# Reading a minibinder's interface with a DUF2513 protein

The starting design is a 63-residue minibinder that lays two helices against its target, a DUF2513 domain-containing protein from Ligilactobacillus murinus.

Target sequence: MTQEEYLKIYVTSLEIISKYQPCNNKKVIDELVKNDLMKKLVSNYGVNRVKIEMDNLFRNMLIDQTVIGKLTNFSIEFTGVTTNGYNLLELHEDNHKWTDTINDIKKEAPKMVASGIIGQIISRLFQLF

Starting design: MSFEEIEKEIEKEFEKEEKKVKEEFKKSGGGDEESELRAALEEMIIESTYRKLINQLRRLKQQ

Computed backbone of the complex, before any changes:
């Protein structure tokens, strides 16, 4: 999955959680499987690869603390989106700021993996607030 | 209850949840990419949760 693809699906997942919170992973999955970006990812990489990448993505959302999630009954219960999560969504709504922030991170760390870029965005937003 | 008994119960619940996902996939007709992706992502959550629970149990056993 490219950096751009990872960042887009991360934000899409966060938007779904923010819309339906509190919700579990089943609701998030129901919305994701309908999403055109997910369909393109499956076409490009196959279902099994997307499965692995989404496992990493959901785990990273918990590590990044953009969402609050509880593991129960072999599911994830998303209590809600955090301040970090909402600040990320707000940044994403401003295409110029979003692009500039990502480009600055890429200039400072051009070999950074996509998951590290989200962490850097969150770190920069925390310093501003 | 012993750690081995708890581990077996967790495995039983894991197998039940995996079976539910497979049954839902069959009911949906199961032939399209959306249905395959749904089943795969639901399995992924179940498997990830199982691994976390088993790892936590094993750490407690070693205390």
């Amino acid at each position: 999955m490219t950096q751009e693809e990872y960042l887009k699906i991360y934000v899409t997942s966060l938007e779904i959680i923010s819309k339906y919170q509190p919700c579990n992973n089943k609701k998030v999955i129901d919305e994701l499987v309908k999403n055109d970006l997910m369909k393109k990812l499956v076409s490009n990489y196959g279902v099994n690869r997307v499965k692995i990448e989404m496992d990493n993505l959901f785990r990273n959302m918990l590590i990044d603390q953009t969402v609050i999630g509880k593991l129960t009954n072999f599911s994830i219960e998303f209590t809600g989106v955090t301040t970090n999560g909402y600040n990320l969504l707000e940044l994403h709504e401003d295409n110029h700021k979003w692009t500039d922030t990502i480009n600055d991170i890429k200039k400072e760390a051009p070999k950074m993996v996509a998951s590290g870029i989200i962490g850097q965005i969150i770190s920069r937003l925390f310093q501003l607030f | 209850m012993s750690f081995e008994e708890i581990e077996k119960e967790i495995e039983k619940e894991f197998e039940k949840e995996e079976k539910k996902v497979k049954e839902e996939f069959k009911k949906s007709g199961g032939g399209d990419e959306e249905s395959e992706l749904r089943a795969a992502l639901e399995e992924m959550i179940i498997e990830s949760t199982y691994r976390k629970l088993i790892n936590q149990l094993r750490r407690l056993k070693q205390q």

The binder's second helix supplies most of the interface, setting L37, L41, M44 and I45 against a largely hydrophobic target surface flanked by salt bridges. Side chains from both helices gather around F74, on a target loop.

All structures here are computed, and each substitution's effect is inferred from the predicted interface, not measured. Every variant is made from, and compared with, the best design so far, called the parent.

## E33L

Q: What happens when leucine replaces glutamate early in the binder's second helix?

A: E33L is predicted to weaken binding greatly. Binder E33 rests against target V42, seemingly a good partner for leucine, yet the variant cannot be placed reliably on the target. That contact does not explain the loss.

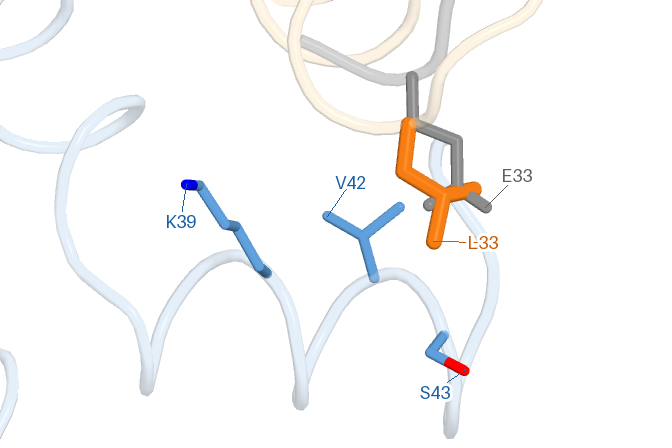
E33L near target K39, V42 and S43, with the old side chain gray, the new one orange and target residues blue. Dashes in these pictures mark polar contacts in a single prediction; the discussion ignores those that don't recur across predictions.

## I45V

Q: How does the binder respond to a shorter branched side chain midway along its second helix?

A: I45V is predicted to strengthen binding, and this variant becomes the parent. Valine keeps isoleucine's contacts with target N25, S75 and I76 but no longer reaches target F58. Binder E43 also loses its salt bridge to target K51. The smaller side chain may fit more comfortably, though the contacts alone do not account for the gain.

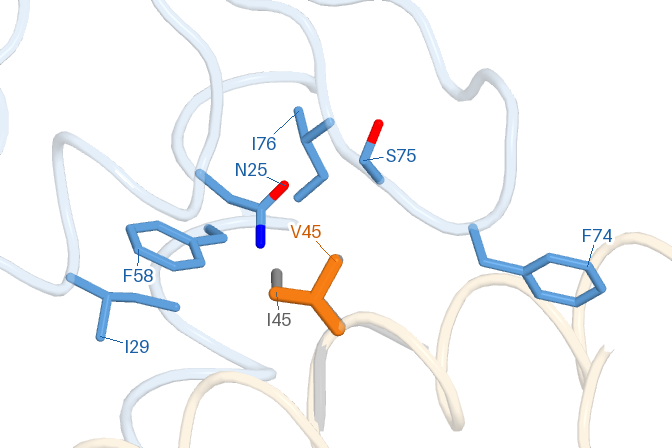
I45V among target N25, F58, S75 and I76.

## K19Q/S48R/K52Y

Q: What comes of glutamine in the first helix, with arginine and tyrosine in the second?

A: Together they are predicted to strengthen binding, and all three join I45V in the parent. Binder S48's hydrogen bond to target D55 becomes a salt bridge from R48, although arginine also lies against the like-charged target R59. Y52 keeps the old lysine's contact with target L71, and position 19 stays off the interface. Binder E42 gains a salt bridge to target K26. Charge pairing and a ring against leucine could both help, but neither is isolated here.

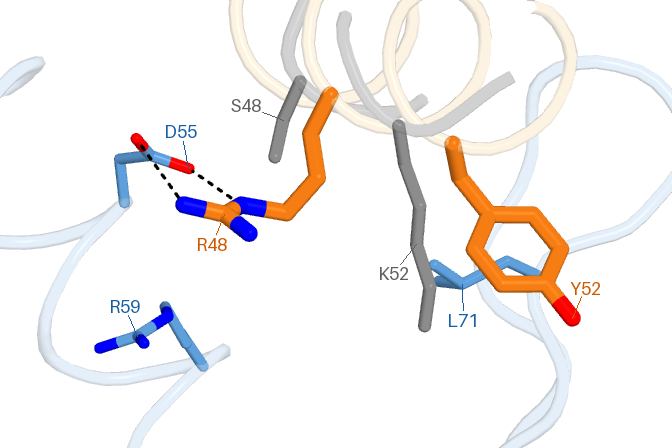
S48R and K52Y beside target D55, R59 and L71.

## A40L/E42Q/L53F

Q: Suppose the second helix gains two bulkier side chains and loses a charge?

A: The prediction is much weaker binding, with no dependable bound arrangement. In the parent, A40 touches target K51, E42 pairs with target K26, and L53 meets target F74. Crowding or the loss of that charge pair could be responsible.

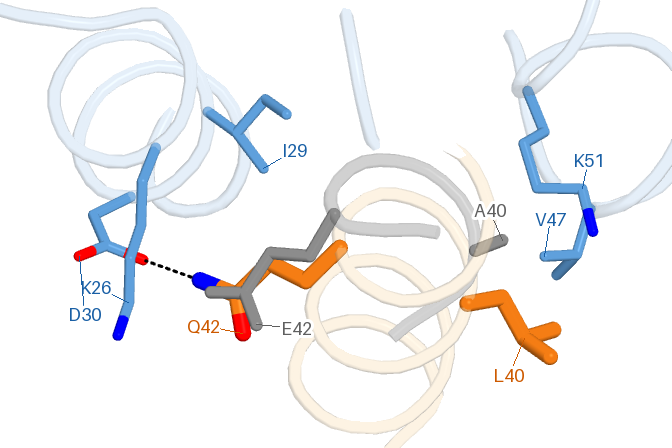
E42Q and A40L with target K26, I29, D30 and K51.

## Y50F

Q: Does the hydroxyl of binder Y50 matter?

A: Removing it is predicted to leave binding about the same, so the parent stays. Phenylalanine leans on target F74 as tyrosine does, suggesting that the ring is enough for this contact.

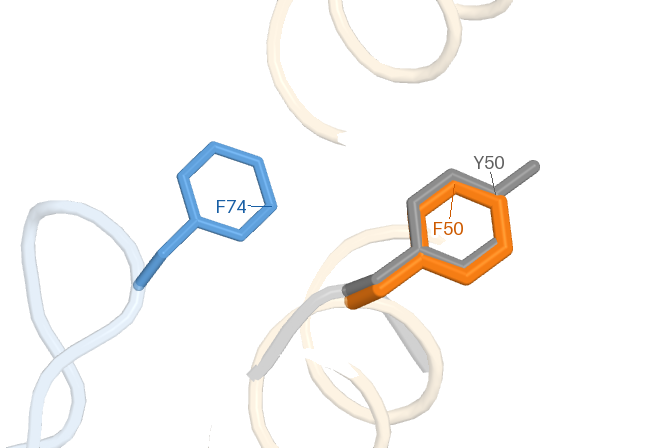
Y50F next to target F74.

## E17D/E36V/R48L

Q: What if a first-helix acid is shortened while two second-helix charges turn hydrophobic?

A: Predicted binding hardly moves, and the set is not kept. D17 still touches target F74, and V36 sits against target V47, which E36 only grazes. L48 contacts target D55, R59 and L71 but cannot form a salt bridge. Binder R51 pairs with target D55 instead, which may compensate, while binder E33 loses contact with target V42.

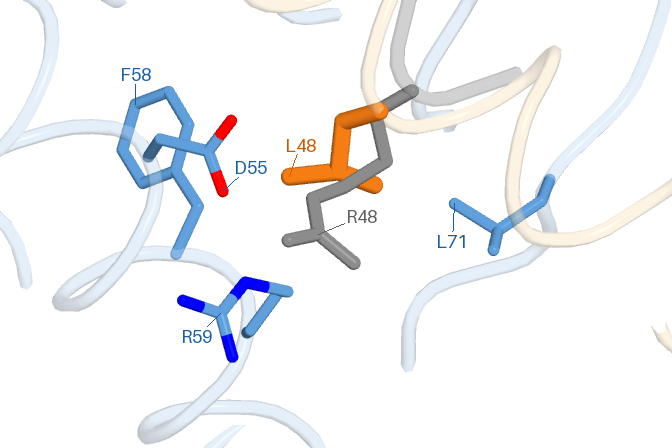
R48L among target D55, F58, R59 and L71.

## Y50K

Q: How does lysine fare in place of binder Y50?

A: Y50K is predicted to weaken binding. Tyrosine lies against target F74, whereas lysine finds no lasting partner. Binder I46 also leaves target F74, and binder E24 loses its salt bridge to target K26. Since phenylalanine is tolerated, this position probably needs a ring or a similar nonpolar surface.

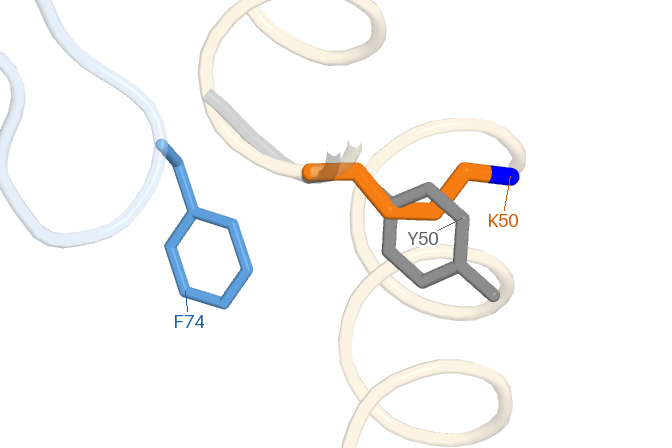
Y50K next to target F74.

## E13G

Q: What follows from removing the side chain of E13 in the binder's first helix?

A: Binding is predicted to hold steady, and the parent keeps E13. Glutamate lies along target F74 while glycine only brushes it, so this contact appears to contribute little.

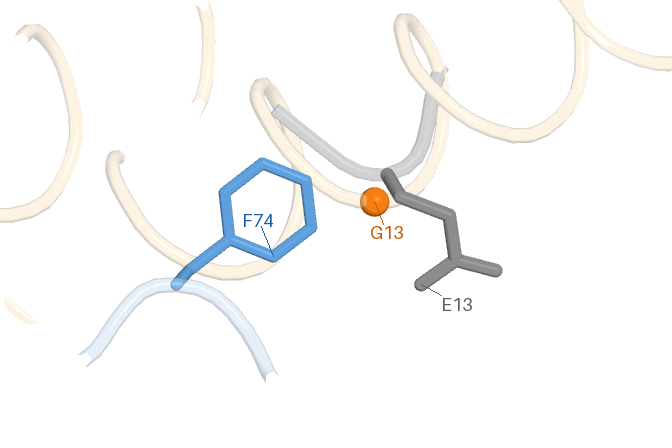
E13G beside target F74.

## E42W/M44R/R48I

Q: How does the middle of the second helix take tryptophan, arginine and isoleucine?

A: This combination is predicted to weaken binding sharply, leaving no convincing complex. It removes the charges that pair binder E42 with target K26 and binder R48 with target D55. It also puts a positive charge where M44 nestles among target K51, M54, D55 and F58. Burying arginine there is plausibly costly, though the three effects cannot be separated.

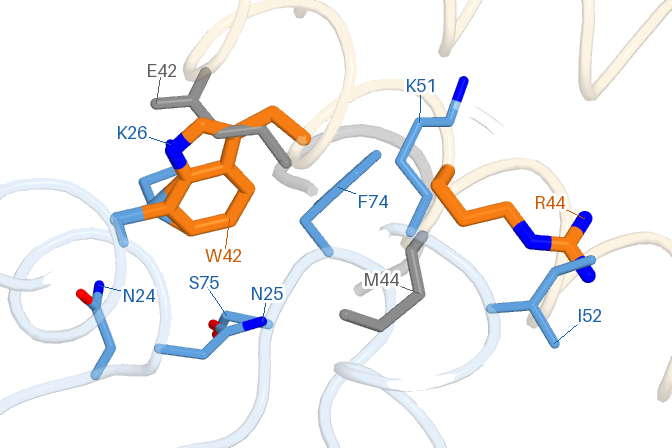
M44R and E42W with target N25, K26, K51 and F74.

## E17F/L37I/L53F

Q: What about a new phenylalanine in each helix, plus a swap of leucine for its isomer?

A: Far weaker binding is predicted, and the binder's placement becomes uncertain. The parent's L37 fits against target V33, M38 and V42, where isoleucine's earlier branching may sit poorly. Binder E17 and L53 both border target F74, so new rings could crowd it. L53F also appears in an earlier large loss, but neither variant isolates it.

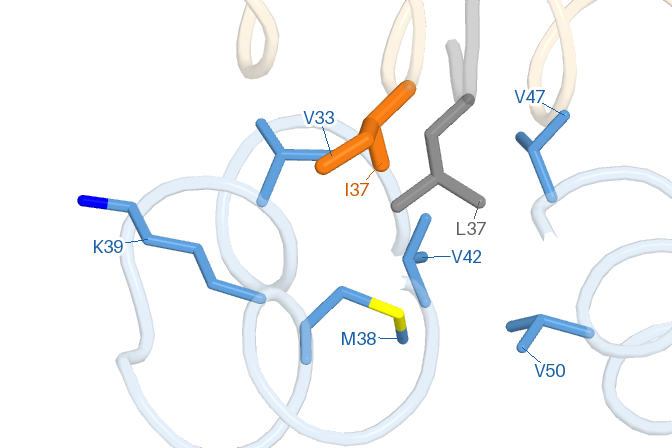
L37I among target V33, M38 and V42.

## M44H

Q: What does histidine do in place of binder M44?

A: This substitution alone is predicted to weaken binding severely, and no trustworthy docking remains. Methionine's flexible, nonpolar chain reaches target M54 and F58, alongside target K51 and D55. A rigid, polar ring probably suits that space badly, a reading consistent with the variant containing M44R.

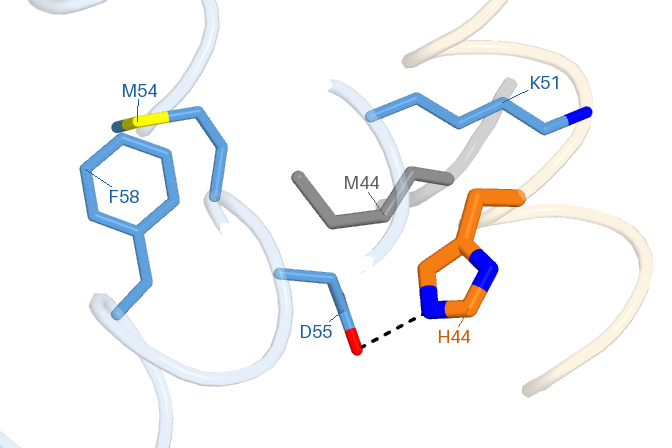
M44H among target K51, M54, D55 and F58.

## E33R

Q: What is the effect of reversing the charge at binder position 33?

A: E33R is predicted to make no real difference to binding and is not carried forward. Arginine keeps the contact with target V42 and adds a hydrogen bond to its backbone. An extra bond need not improve a design.

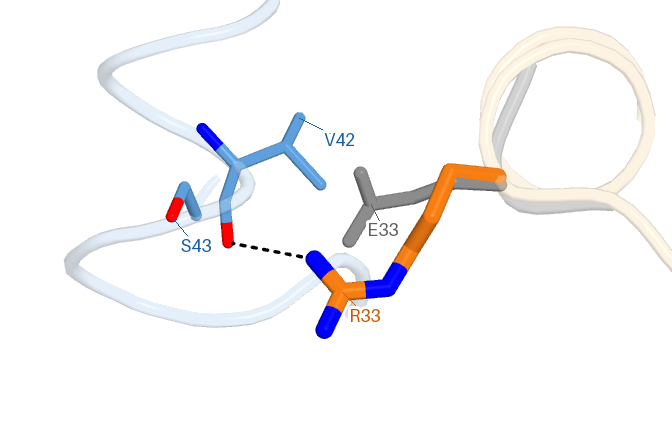
E33R beside target V42 and S43.

## E33K

Q: And lysine at the same position?

A: Predicted binding again matches the parent's, which stays in place. Lysine touches target V42 as glutamate does. With glutamate, arginine and lysine all tolerated, unlike leucine, the position seems to favor a long, water-loving side chain of either charge.

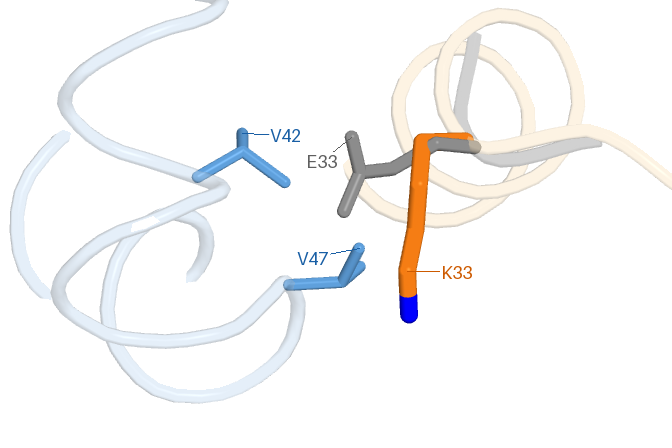
E33K beside target V42 and V47.

## E13Y/R38F/A40P

Q: How does the binder fare with two new aromatic residues and a proline?

A: The trio is predicted to weaken binding greatly, with no clear bound position. Phenylalanine cannot keep binder R38's salt bridge to target D30, and proline may distort the second helix where A40 meets target K51. Tyrosine adds bulk beside target F74. Any of these could contribute.

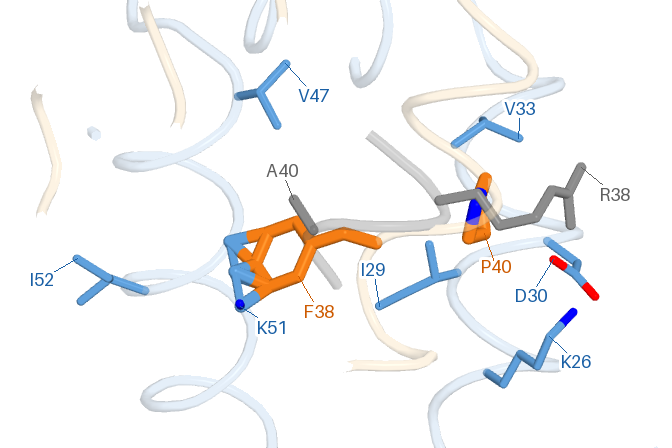
R38F and A40P with target D30, V33, V47 and K51.

## E34M

Q: What happens when methionine replaces E34, early in the binder's second helix?

A: E34M is predicted to weaken binding. Methionine keeps glutamate's contact with target V33 and also reaches target M38, K39 and V42. However, binder L37 shifts from target V42 to target V47 and V50, and binder E24 and E42 both lose their salt bridges to target K26. Broader local packing may come at the expense of the overall fit.

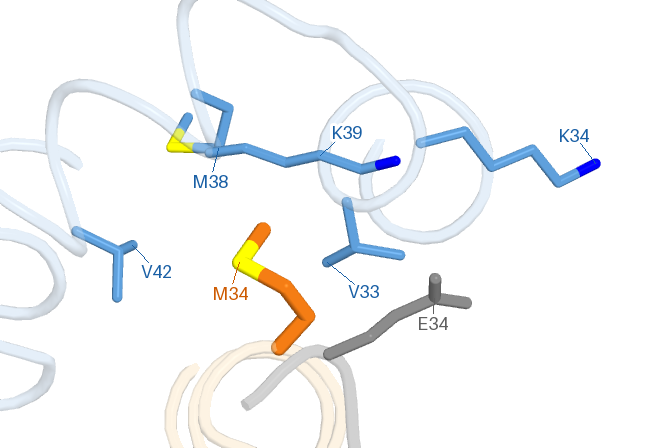
E34M among target V33, M38, K39 and V42.

## E13F/R38E/E42R

Q: What if two second-helix charges trade places while the first helix gains a phenylalanine?

A: Binding is predicted to weaken drastically, and the complex can no longer be modelled with confidence. The parent pairs R38 with target D30 and E42 with target K26. The swap would turn both into like-charge encounters, a likely cause, although E13F may share the blame.

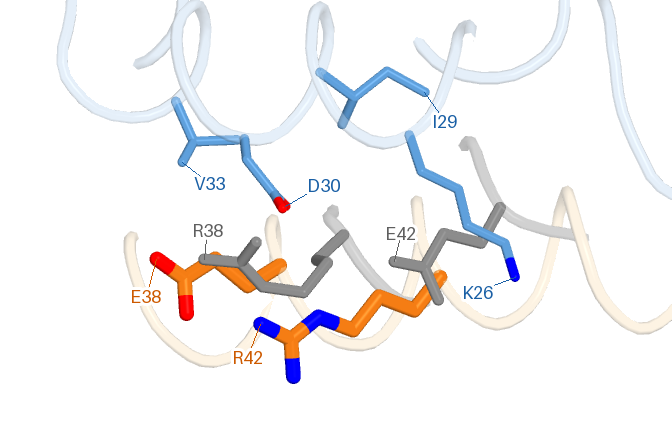
R38E and E42R with target K26, I29, D30 and V33.

## E33Y/E34K/L41R

Q: How do tyrosine, lysine and arginine work in the first half of the second helix?

A: They are predicted to weaken binding heavily, leaving the binder without a settled position. Binder L41 lies against the hydrophobic target I29 and M54, probably poor surroundings for arginine. Replacing binder E33 and E34, which touch target V42 and V33 respectively, may add to the cost.

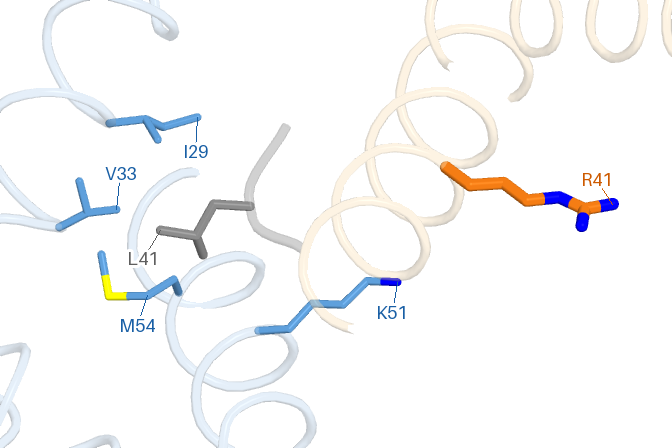
L41R, with the variant laid onto the parent's pose, near target I29, V33, K51 and M54.

## What this target wants from a binder

The best design is K19Q/I45V/S48R/K52Y, which has a confidently modelled interface and is predicted to bind more strongly than the start.

Final design: MSFEEIEKEIEKEFEKEEQKVKEEFKKSGGGDEESELRAALEEMVIERTYRYLINQLRRLKQQ

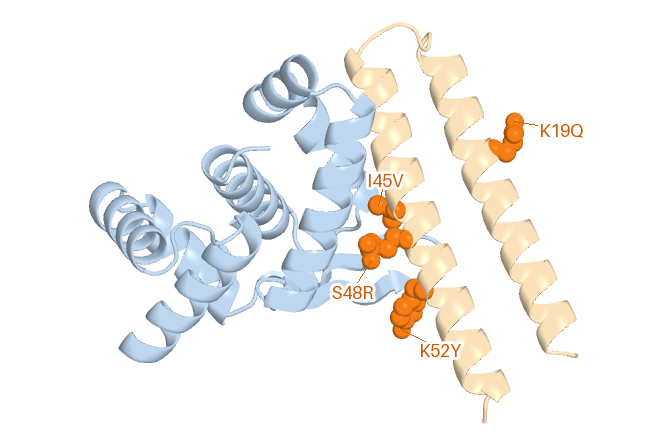
The final complex, with the target pale blue, the binder pale orange and side chains that differ from the start as orange spheres.

The predictions favor a nonpolar stripe of binder L37, L41, M44 and V45 along an unbroken helix. The clearest evidence is for methionine over histidine at 44 and valine over isoleucine at 45. Around target F74, they favor tyrosine or phenylalanine at binder position 50, with F14, I46 and L53 alongside, while the side chain at 13 appears dispensable.

At the edges, the favored design pairs binder E24 and E42 with target K26, R38 with target D30, E47 with target K51, and R48 with target D55, a role binder R51 may be able to fill. Binder Y52 covers target L71.

The predictions argue against leucine at binder position 33, methionine at 34, lysine at 50 and polar residues within the stripe. Swapping the charges at 38 and 42, or placing proline or bulk at 40, also looks risky, though that evidence comes only from combined substitutions.